# An antibody Fv against a Rhizobium integrase

The target is an integrase from Rhizobium, possibly a single domain of it.

Target sequence: MSNPLTWRDDIYRRLAKSGAVDVGAVYPPKAGGRLWRWRIWLTASGTKAEGTSGTEAEAQRRVEERFQQFLTAASLSPSGSD

Starting Fv, with VH and VL each numbered sequentially: VH: QVQLQESGPGLVAPSQSLSITCTVSGFSLTDRYVNWVRQPPGKGLEWLGMINNDGSTSYNSALKSRLSISKDNSKSQVFLKMNSLHTDDTARYYCARSIFSGLDYWGQGTTLTVSS VL: DIVLTQSPASLSASVGETVTITCRASGNIDSRLAWYQQKQGKSPQLLVYYASNLADGVPSRFSGSGSGTQYSLKINSLQPDDFGSYYCQHSYKHPFTFGGGTKLEIK

The two are predicted to dock like this:
Amino acid sequence: MSNPLTWRDDIYRRLAKSGAVDVGAVYPPKAGGRLWRWRIWLTASGTKAEGTSGTEAEAQRRVEERFQQFLTAASLSPSGSD
Amino acid sequence: QVQLQESGPGLVAPSQSLSITCTVSGFSLTDRYVNWVRQPPGKGLEWLGMINNDGSTSYNSALKSRLSISKDNSKSQVFLKMNSLHTDDTARYYCARSIFSGLDYWGQGTTLTVSS
Amino acid sequence: DIVLTQSPASLSASVGETVTITCRASGNIDSRLAWYQQKQGKSPQLLVYYASNLADGVPSRFSGSGSGTQYSLKINSLQPDDFGSYYCQHSYKHPFTFGGGTKLEIK
């Protein structure tokens, strides 16, 4: 598993999916703003579950980073043995 | 590239049923929502309904009793069926794809005329 | 159902002018509003999504704004290609209704 998340368009957001499960989202800037918003529903203890970014790509990257941190904390890493 | 293309019967008599097919390419129906919109001659746009990626549907409340939307993901087709046609159903019918609270790609539309 | 009221219903303007079209919702739509342009005999084309984001390929002389129940589309420095009809649409809750349209005519 090189990248466990795929991205699917929704009515007002893009959803991050792990297989059939929705795990997070990114949202376009609201009127008058310039920042994308991101959110993840599965987090490692002590990590932020939401934030902002200057671009959609960066917002997606934030969600992917948080999901990887979750996988590591939950001992679900795709390749963990040496 | 994303494309949507409608095909339908063109001319139908009152009280009969309409069936229009939207064939899509450049995206998967499991990833995106498709909407149906109509426009009577010289008039504005009217939302008819949509089908979600999981196959669930929502309809214009005034037309709900006469509308049915379905899809075949493997054939990349979305279907609009409307029963009990009236002359007021004469319009150009469009299918369109959703993105971020907008419809970013539209078909060219197909004209339905309901006349005896 | 949420009703969208566009104004004006029609509008004449010259090339080079700036125009503003408004869309008022009968209830809060939380910026889930799109603007479309439709030229005579053509399919609608997306201009703005989520109230203020330009669709790909749309010139920067178009801009959308607003929140809550009041939204606007502004077209700076009108070009000949901008004449046609404009529609707003919300996607806050079903049904996803359209405004009645605004016809923008030359002169």

Every structure and binding effect described here is a computational prediction, not a measurement.

## 1. VH 32

The first variant has tyrosine in place of VH Arg32, a CDR-H1 residue that packs against target Asp9 and lies near the like charge of target Arg14. Predicted affinity worsens, and the starting design remains the baseline. No reliable pose emerges. Losing a positive charge beside Asp9 may, in this setting, outweigh any relief from repulsion.

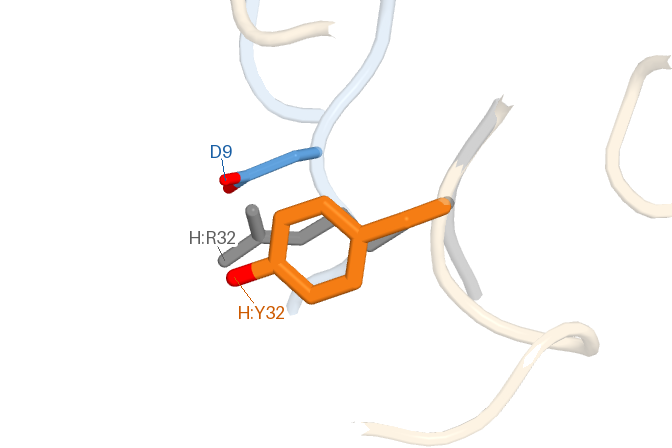
Tyrosine in place of VH Arg32, overlaid on the baseline pose near target Asp9, with the old side chain gray, the new one orange and target residues blue. Here and below, any dashes link polar atoms that lie close in one sampled model; the text follows the consensus of the predictions, so the two can differ.

## 2. VH 101

Aspartate goes in place of VH Ser101, in CDR-H3, whose backbone hydrogen-bonds to that of target Ile11. What this mutation does to predicted binding is weaken it. The pose becomes uncertain. Aspartate could make the same backbone bond, so its added bulk or charge is the likelier problem.

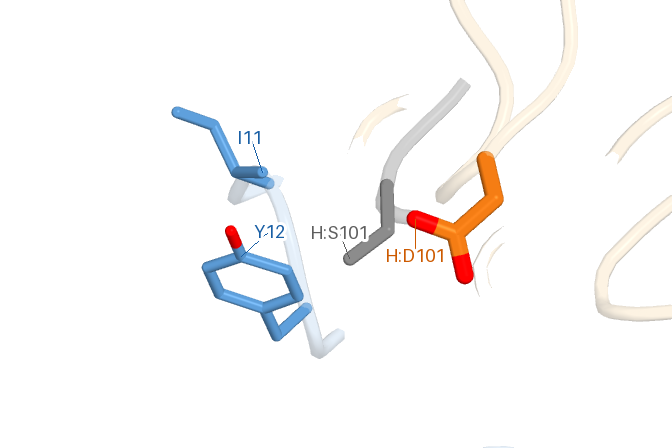
Aspartate in place of VH Ser101, with target Ile11 and Tyr12.

## 3. VH 100 and 102

This variant has glutamine in place of VH Phe100 and tryptophan in place of VH Gly102. Phe100 makes a backbone hydrogen bond with target Ile11 and rests against target Arg13, Arg14, Pro28 and Trp36; Gly102 has no steady contact. In this model, the pair appears to leave the Fv worse at binding, with no dependable placement. Losing a well-surrounded ring could be responsible, as could crowding by tryptophan.

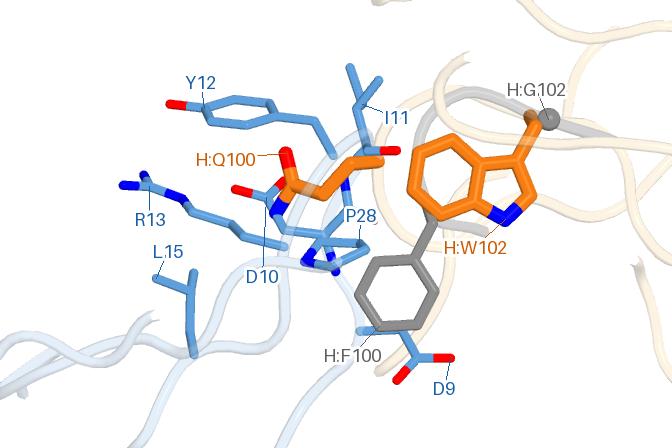
Glutamine at VH 100 and tryptophan at VH 102, overlaid on the baseline pose near target Ile11, Arg13 and Pro28.

## 4. VH 32 and VL 32

Lysine is tried in place of VH Arg32, which touches target Asp9, and histidine in place of VL Arg32, which touches target Tyr12 from CDR-L1. Predicted affinity falls. The complex is too uncertain to read, but keeping the charge at VH 32 is not enough to preserve this pair's predicted binding.

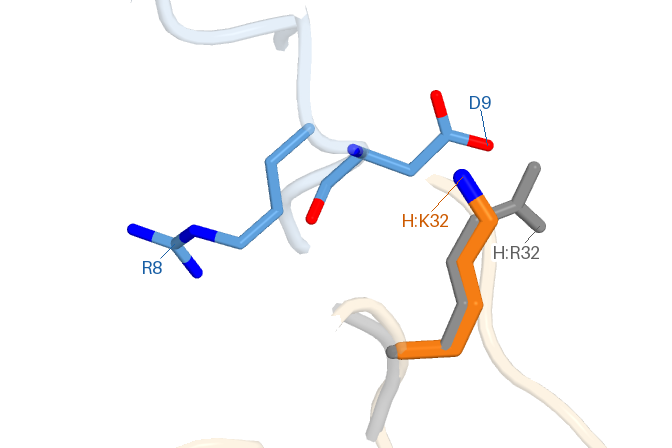
Lysine in place of VH Arg32, overlaid on the baseline pose near target Arg8 and Asp9.

## 5. VH 101 and VL 96

The mutations are phenylalanine in place of VH Ser101 and leucine in place of VL Phe96, in CDR-L3. Both original residues meet target Ile11, the serine through its backbone and the phenylalanine by packing. Their computed effect is to weaken binding, and no clear pose results. Position 101 may have little spare room, though the smaller residue at VL 96 could also contribute.

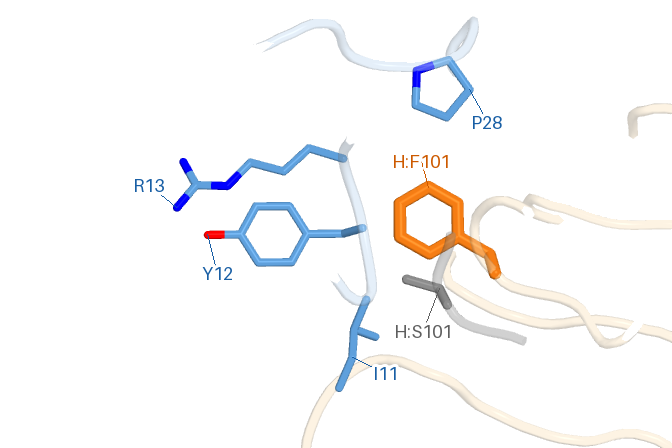
Phenylalanine in place of VH Ser101, with target Ile11, Tyr12, Arg13 and Pro28.

## 6. VH 100 and VL 91

Here leucine stands in place of VH Phe100, the ring against target Pro28 and Trp36, and glutamate in place of VL Ser91, which only grazes target Ile11. In the model, the Fv appears to bind less well and finds no settled position. Leucine is hydrophobic but lacks a flat aromatic face, while glutamate may bring a charge too close to a nonpolar side chain.

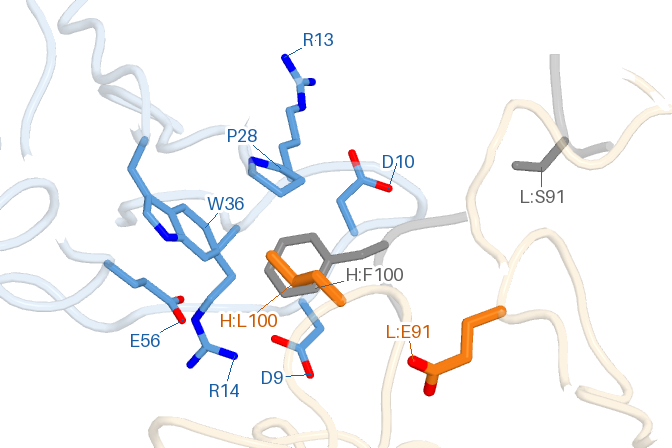
Leucine at VH 100 and glutamate at VL 91, with target Asp10, Arg14, Pro28 and Trp36.

## 7. VL 52

Arginine goes in place of VL Ser52, a CDR-L2 residue lying against target Ala31. Predicted affinity declines, and the pose is unresolved. A long cation may fit poorly against this target loop, which already carries Lys30.

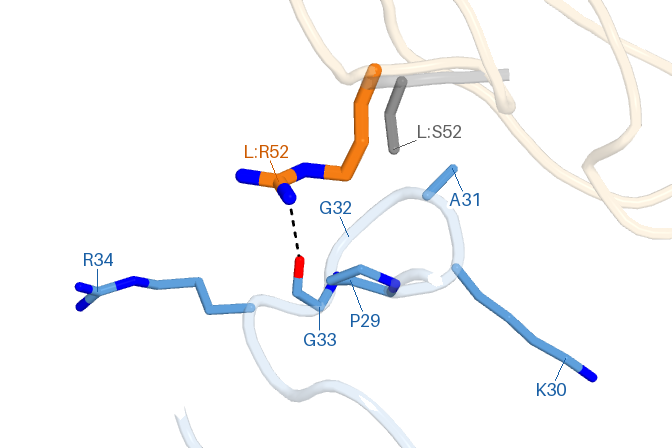
Arginine in place of VL Ser52, with target Lys30, Ala31 and Arg34.

## 8. VH 33 and 98

This variant has asparagine in place of VH Tyr33 and leucine in place of VH Ser98. The tyrosine hydrogen-bonds to target Asp10 and packs against it and Ile11; the serine makes no steady contact. What the pair does to predicted binding is strengthen it greatly, and it becomes the baseline.

Leu98 now packs against target Ile11, and VH Ile99 gains contact with target Asp9. Asn33 only brushes target residues 9 to 11. Plausibly, leucine supplies a hydrophobic partner for Ile11 while the smaller asparagine makes room, but their shares cannot be separated.

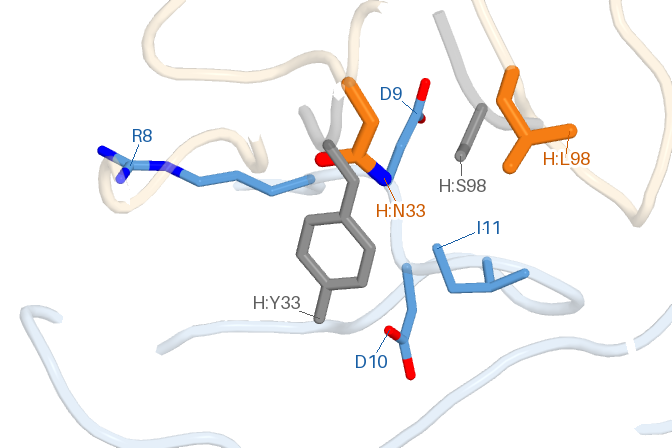
Asparagine at VH 33 and leucine at VH 98, with target Asp9, Asp10 and Ile11.

## 9. VL 32 and 50

Tyrosine is tried in place of VL Arg32 and glycine in place of VL Tyr50. Both original residues touch target Tyr12, and Tyr50 also covers target Pro28. In this model, the Fv appears far worse at binding, with no trustworthy pose. Glycine removes the entire ring from Pro28, a loss that tyrosine at position 32 may be unable to offset.

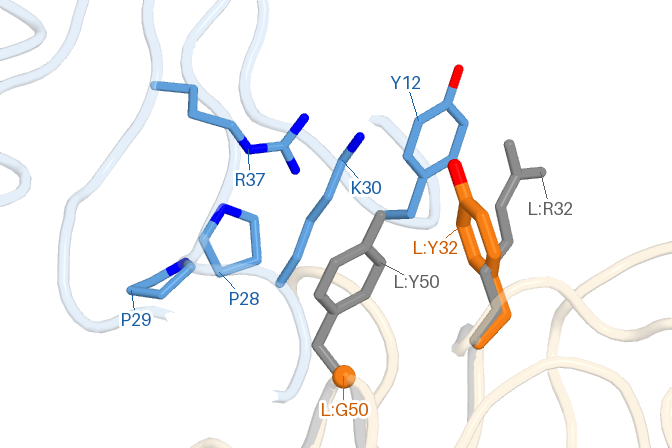
Glycine at VL 50 and tyrosine at VL 32, overlaid on the baseline pose near target Tyr12 and Pro28.

## 10. VH 33 and VL 32

Tyrosine returns in place of VH Asn33, which lightly touches target residues 9 to 11, alongside lysine in place of VL Arg32, next to target Tyr12. Predicted affinity drops sharply, and the placement is uncertain. Leu98 is still present, so it does not guarantee the earlier gain. The restored ring may crowd it, though the lysine could also be at fault.

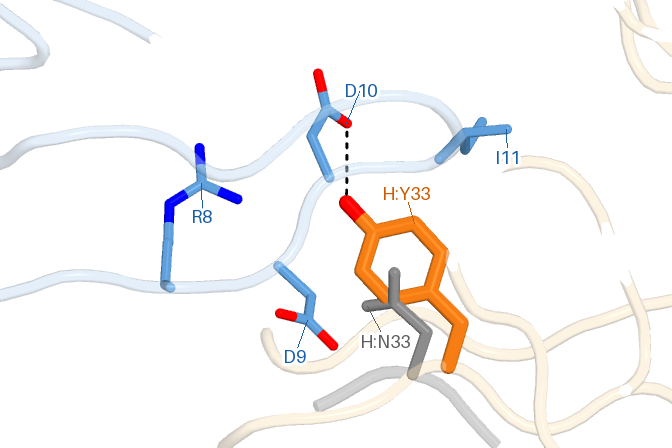
Tyrosine in place of VH Asn33, with target Asp9, Asp10 and Ile11.

## 11. VH 99 and VL 96

Alanine goes in place of VH Ile99, which packs against target Asp9, and isoleucine in place of VL Phe96, a partner of target Ile11. The computed effect is to weaken binding greatly. No firm pose is found. Both side chains shrink, which may leave gaps along this stretch of the target.

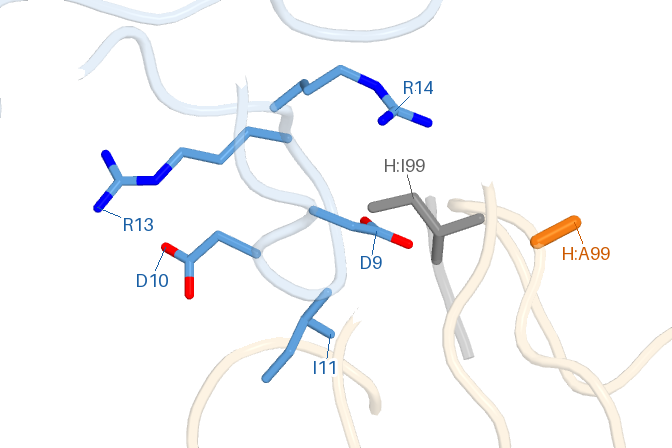
Alanine in place of VH Ile99, with target Asp9, Ile11 and Arg14.

## 12. VH 52, VL 49 and VL 52

The variant has leucine in place of VH Asn52, leucine in place of VL framework Tyr49, and aspartate in place of VL Ser52. The originals respectively skim target Ile11, rest on Pro28 and rest on Ala31. In the model, the Fv appears to bind much less well and lacks a defined pose. Two mutations disturb packing on the same target loop, but no single cause can be assigned.

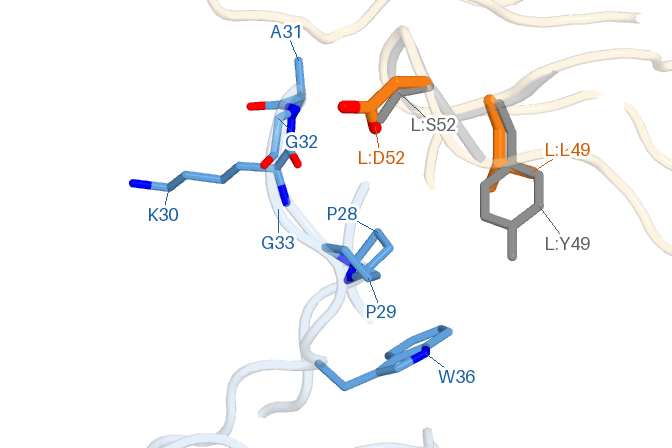
Aspartate at VL 52 and leucine at VL 49, overlaid on the baseline pose near target Pro28, Lys30 and Ala31.

## 13. VH 99, VL 31 and VL 50

Valine is tried in place of VH Ile99, threonine in place of VL Ser31, and tryptophan in place of VL Tyr50. Ile99 touches target Asp9, Ser31 has no steady partner, and Tyr50 meets target Tyr12 and Pro28. Predicted affinity worsens markedly, leaving no interpretable complex. Each mutation is chemically conservative, so the fit may depend on exact size at one or more of these sites.

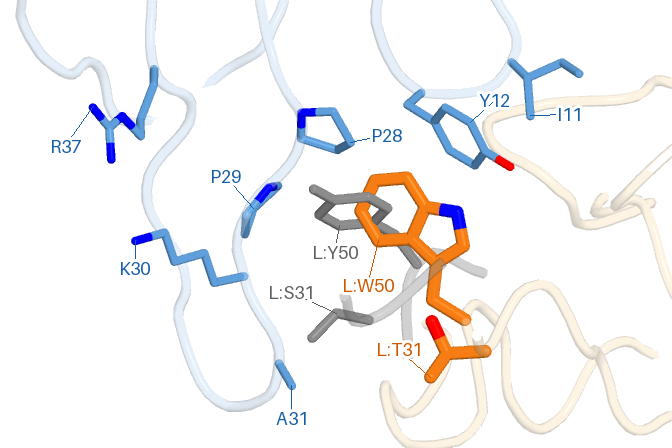
Tryptophan at VL 50 and threonine at VL 31, with target Tyr12, Pro28 and Lys30.

## 14. VH 100, VL 32 and VL 53

The mutations are isoleucine in place of VH Phe100, asparagine in place of VL Arg32, and lysine in place of VL Asn53. In this baseline, Phe100 reaches target Tyr12 and Glu56 as well as its earlier partners. Arg32 touches target Tyr12, and Asn53 hydrogen-bonds to the backbone of target Pro29. What the set does to predicted binding is weaken it severely. The pose is unreliable; losing the ring or the short amide's hydrogen bond could explain why.

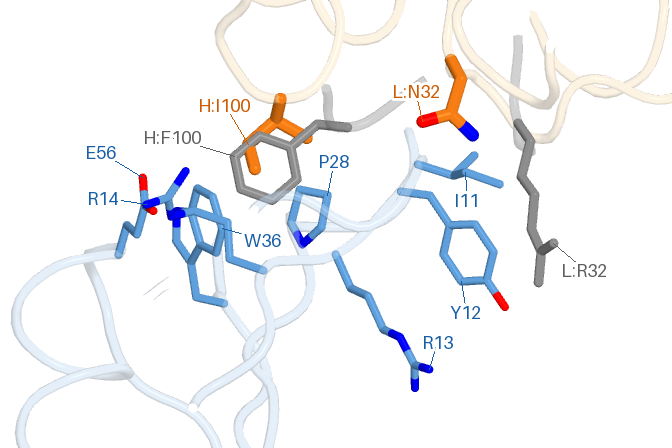
Isoleucine at VH 100 and asparagine at VL 32, with target Tyr12, Arg14, Pro28 and Trp36.

## 15. VH 31, VH 99 and VL 50

This variant has asparagine in place of VH Asp31, leucine in place of VH Ile99, and leucine in place of VL Tyr50. Asp31 shares a backbone hydrogen bond with target Asp9, Ile99 packs against that same residue, and Tyr50 covers target Tyr12 and Pro28. In this model, the Fv appears worse at binding.

Asn31 and Leu99 touch the target only lightly, and Leu50 keeps Pro28 but loses Tyr12. VH Phe100 also parts from target Glu56, and VL Phe96 from target Ile11. The interface seems to loosen broadly, perhaps because the leucines fit less closely.

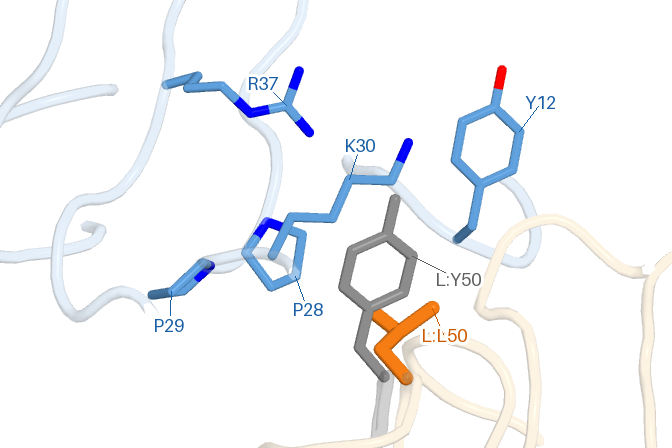
Leucine in place of VL Tyr50, with target Tyr12 and Pro28.

## 16. VH 31

Asparagine in place of VH Asp31, the backbone partner of target Asp9, is now tried alone. Predicted affinity improves, and this variant becomes the baseline.

Asn31 keeps the backbone bond and adds packing against target Arg8. A neutral amide probably sits more easily than a carboxylate near target Asp9 and Asp10. The previous variant's decline therefore likely comes from one or both leucines.

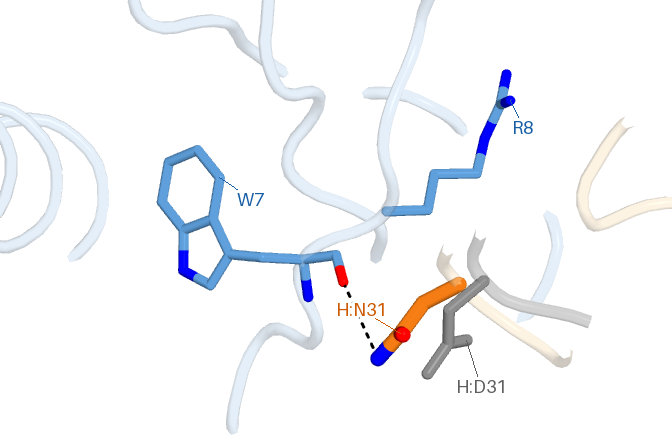
Asparagine in place of VH Asp31, with target Trp7 and Arg8.

## 17. VH 32, VH 99 and VL 32

Tyrosine goes in place of VH Arg32, lysine in place of VH Ile99, and asparagine in place of VL Arg32. VH Arg32 now forms a salt bridge with target Asp9 but remains near target Arg14. Ile99 packs against target Asp9, and VL Arg32 against target Tyr12. The computed effect is to strengthen binding, and all three mutations are kept.

Lys99 forms a salt bridge with Glu56 on a target helix, and both it and Tyr32 pack against target Arg14. VH Asn33 now packs against and hydrogen-bonds to target Asp9. VL Asn32 scarcely reaches target Tyr12, while VH Asn31 loses target Arg8 and VH Met50 loses target Ile11.

Moving the positive charge to a position that reaches Glu56, with Asn33 attending to Asp9, may explain the gain. Tyr32 alone lowers predicted affinity in the starting design, so its value seems to depend on its neighbours.

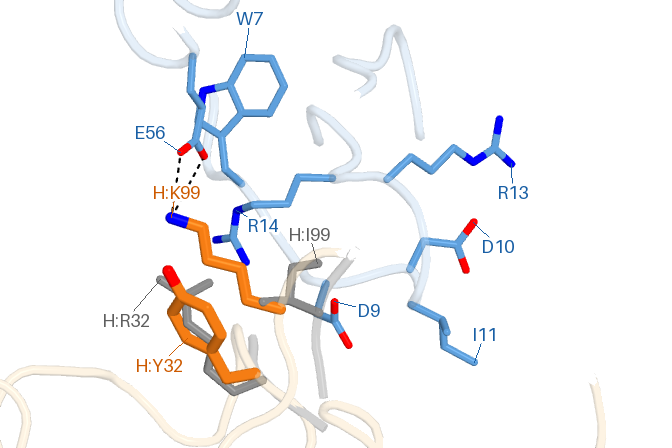
Lysine at VH 99 and tyrosine at VH 32, with target Asp9, Arg14 and Glu56.

## What the target favors

The best design is variant 17, carrying VH Asn31, Tyr32, Asn33, Leu98 and Lys99 with VL Asn32. It is predicted to bind far better than the starting Fv, through a confidently modelled interface.

Final sequence: VH: QVQLQESGPGLVAPSQSLSITCTVSGFSLTNYNVNWVRQPPGKGLEWLGMINNDGSTSYNSALKSRLSISKDNSKSQVFLKMNSLHTDDTARYYCARLKFSGLDYWGQGTTLTVSS VL: DIVLTQSPASLSASVGETVTITCRASGNIDSNLAWYQQKQGKSPQLLVYYASNLADGVPSRFSGSGSGTQYSLKINSLQPDDFGSYYCQHSYKHPFTFGGGTKLEIK

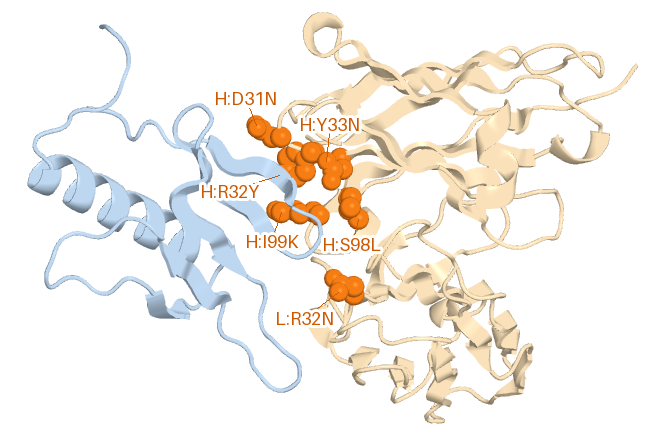
The final complex, with the target pale blue, the Fv pale orange and side chains that differ from the start as orange spheres.

Along the target strand from Trp7 to Asp9, the predictions favor neutral amides. VH Asn31, Asn33 and Asn53 all hydrogen-bond to Asp9, with Asn31 also resting on Trp7 and Asn53 on Arg8. Target Ile11 suits a hydrophobic partner, VH Leu98, and backbone bonds from VH 100 and 101. An aromatic ring at VH 100 lies against target Arg13, Arg14, Pro28, Trp36 and Glu56. Beside it, VH Lys99 and Tyr32 are favored in combination, pairing with Glu56 and flanking Arg14.

On the target loop from Pro28 to Ala31, the predictions favor VL Tyr50 over Pro28 and nearby Tyr12, the VL Asn53 amide at the Pro29 backbone, and a small VL Ser52 against Ala31.

The clearest things to avoid, each tested alone, are aspartate at VH 31 or 101 and arginine at VL 52. Every variant replacing VH Phe100, VL Tyr50 or VL Phe96 also has lower predicted affinity, although each carries other mutations that may share the responsibility.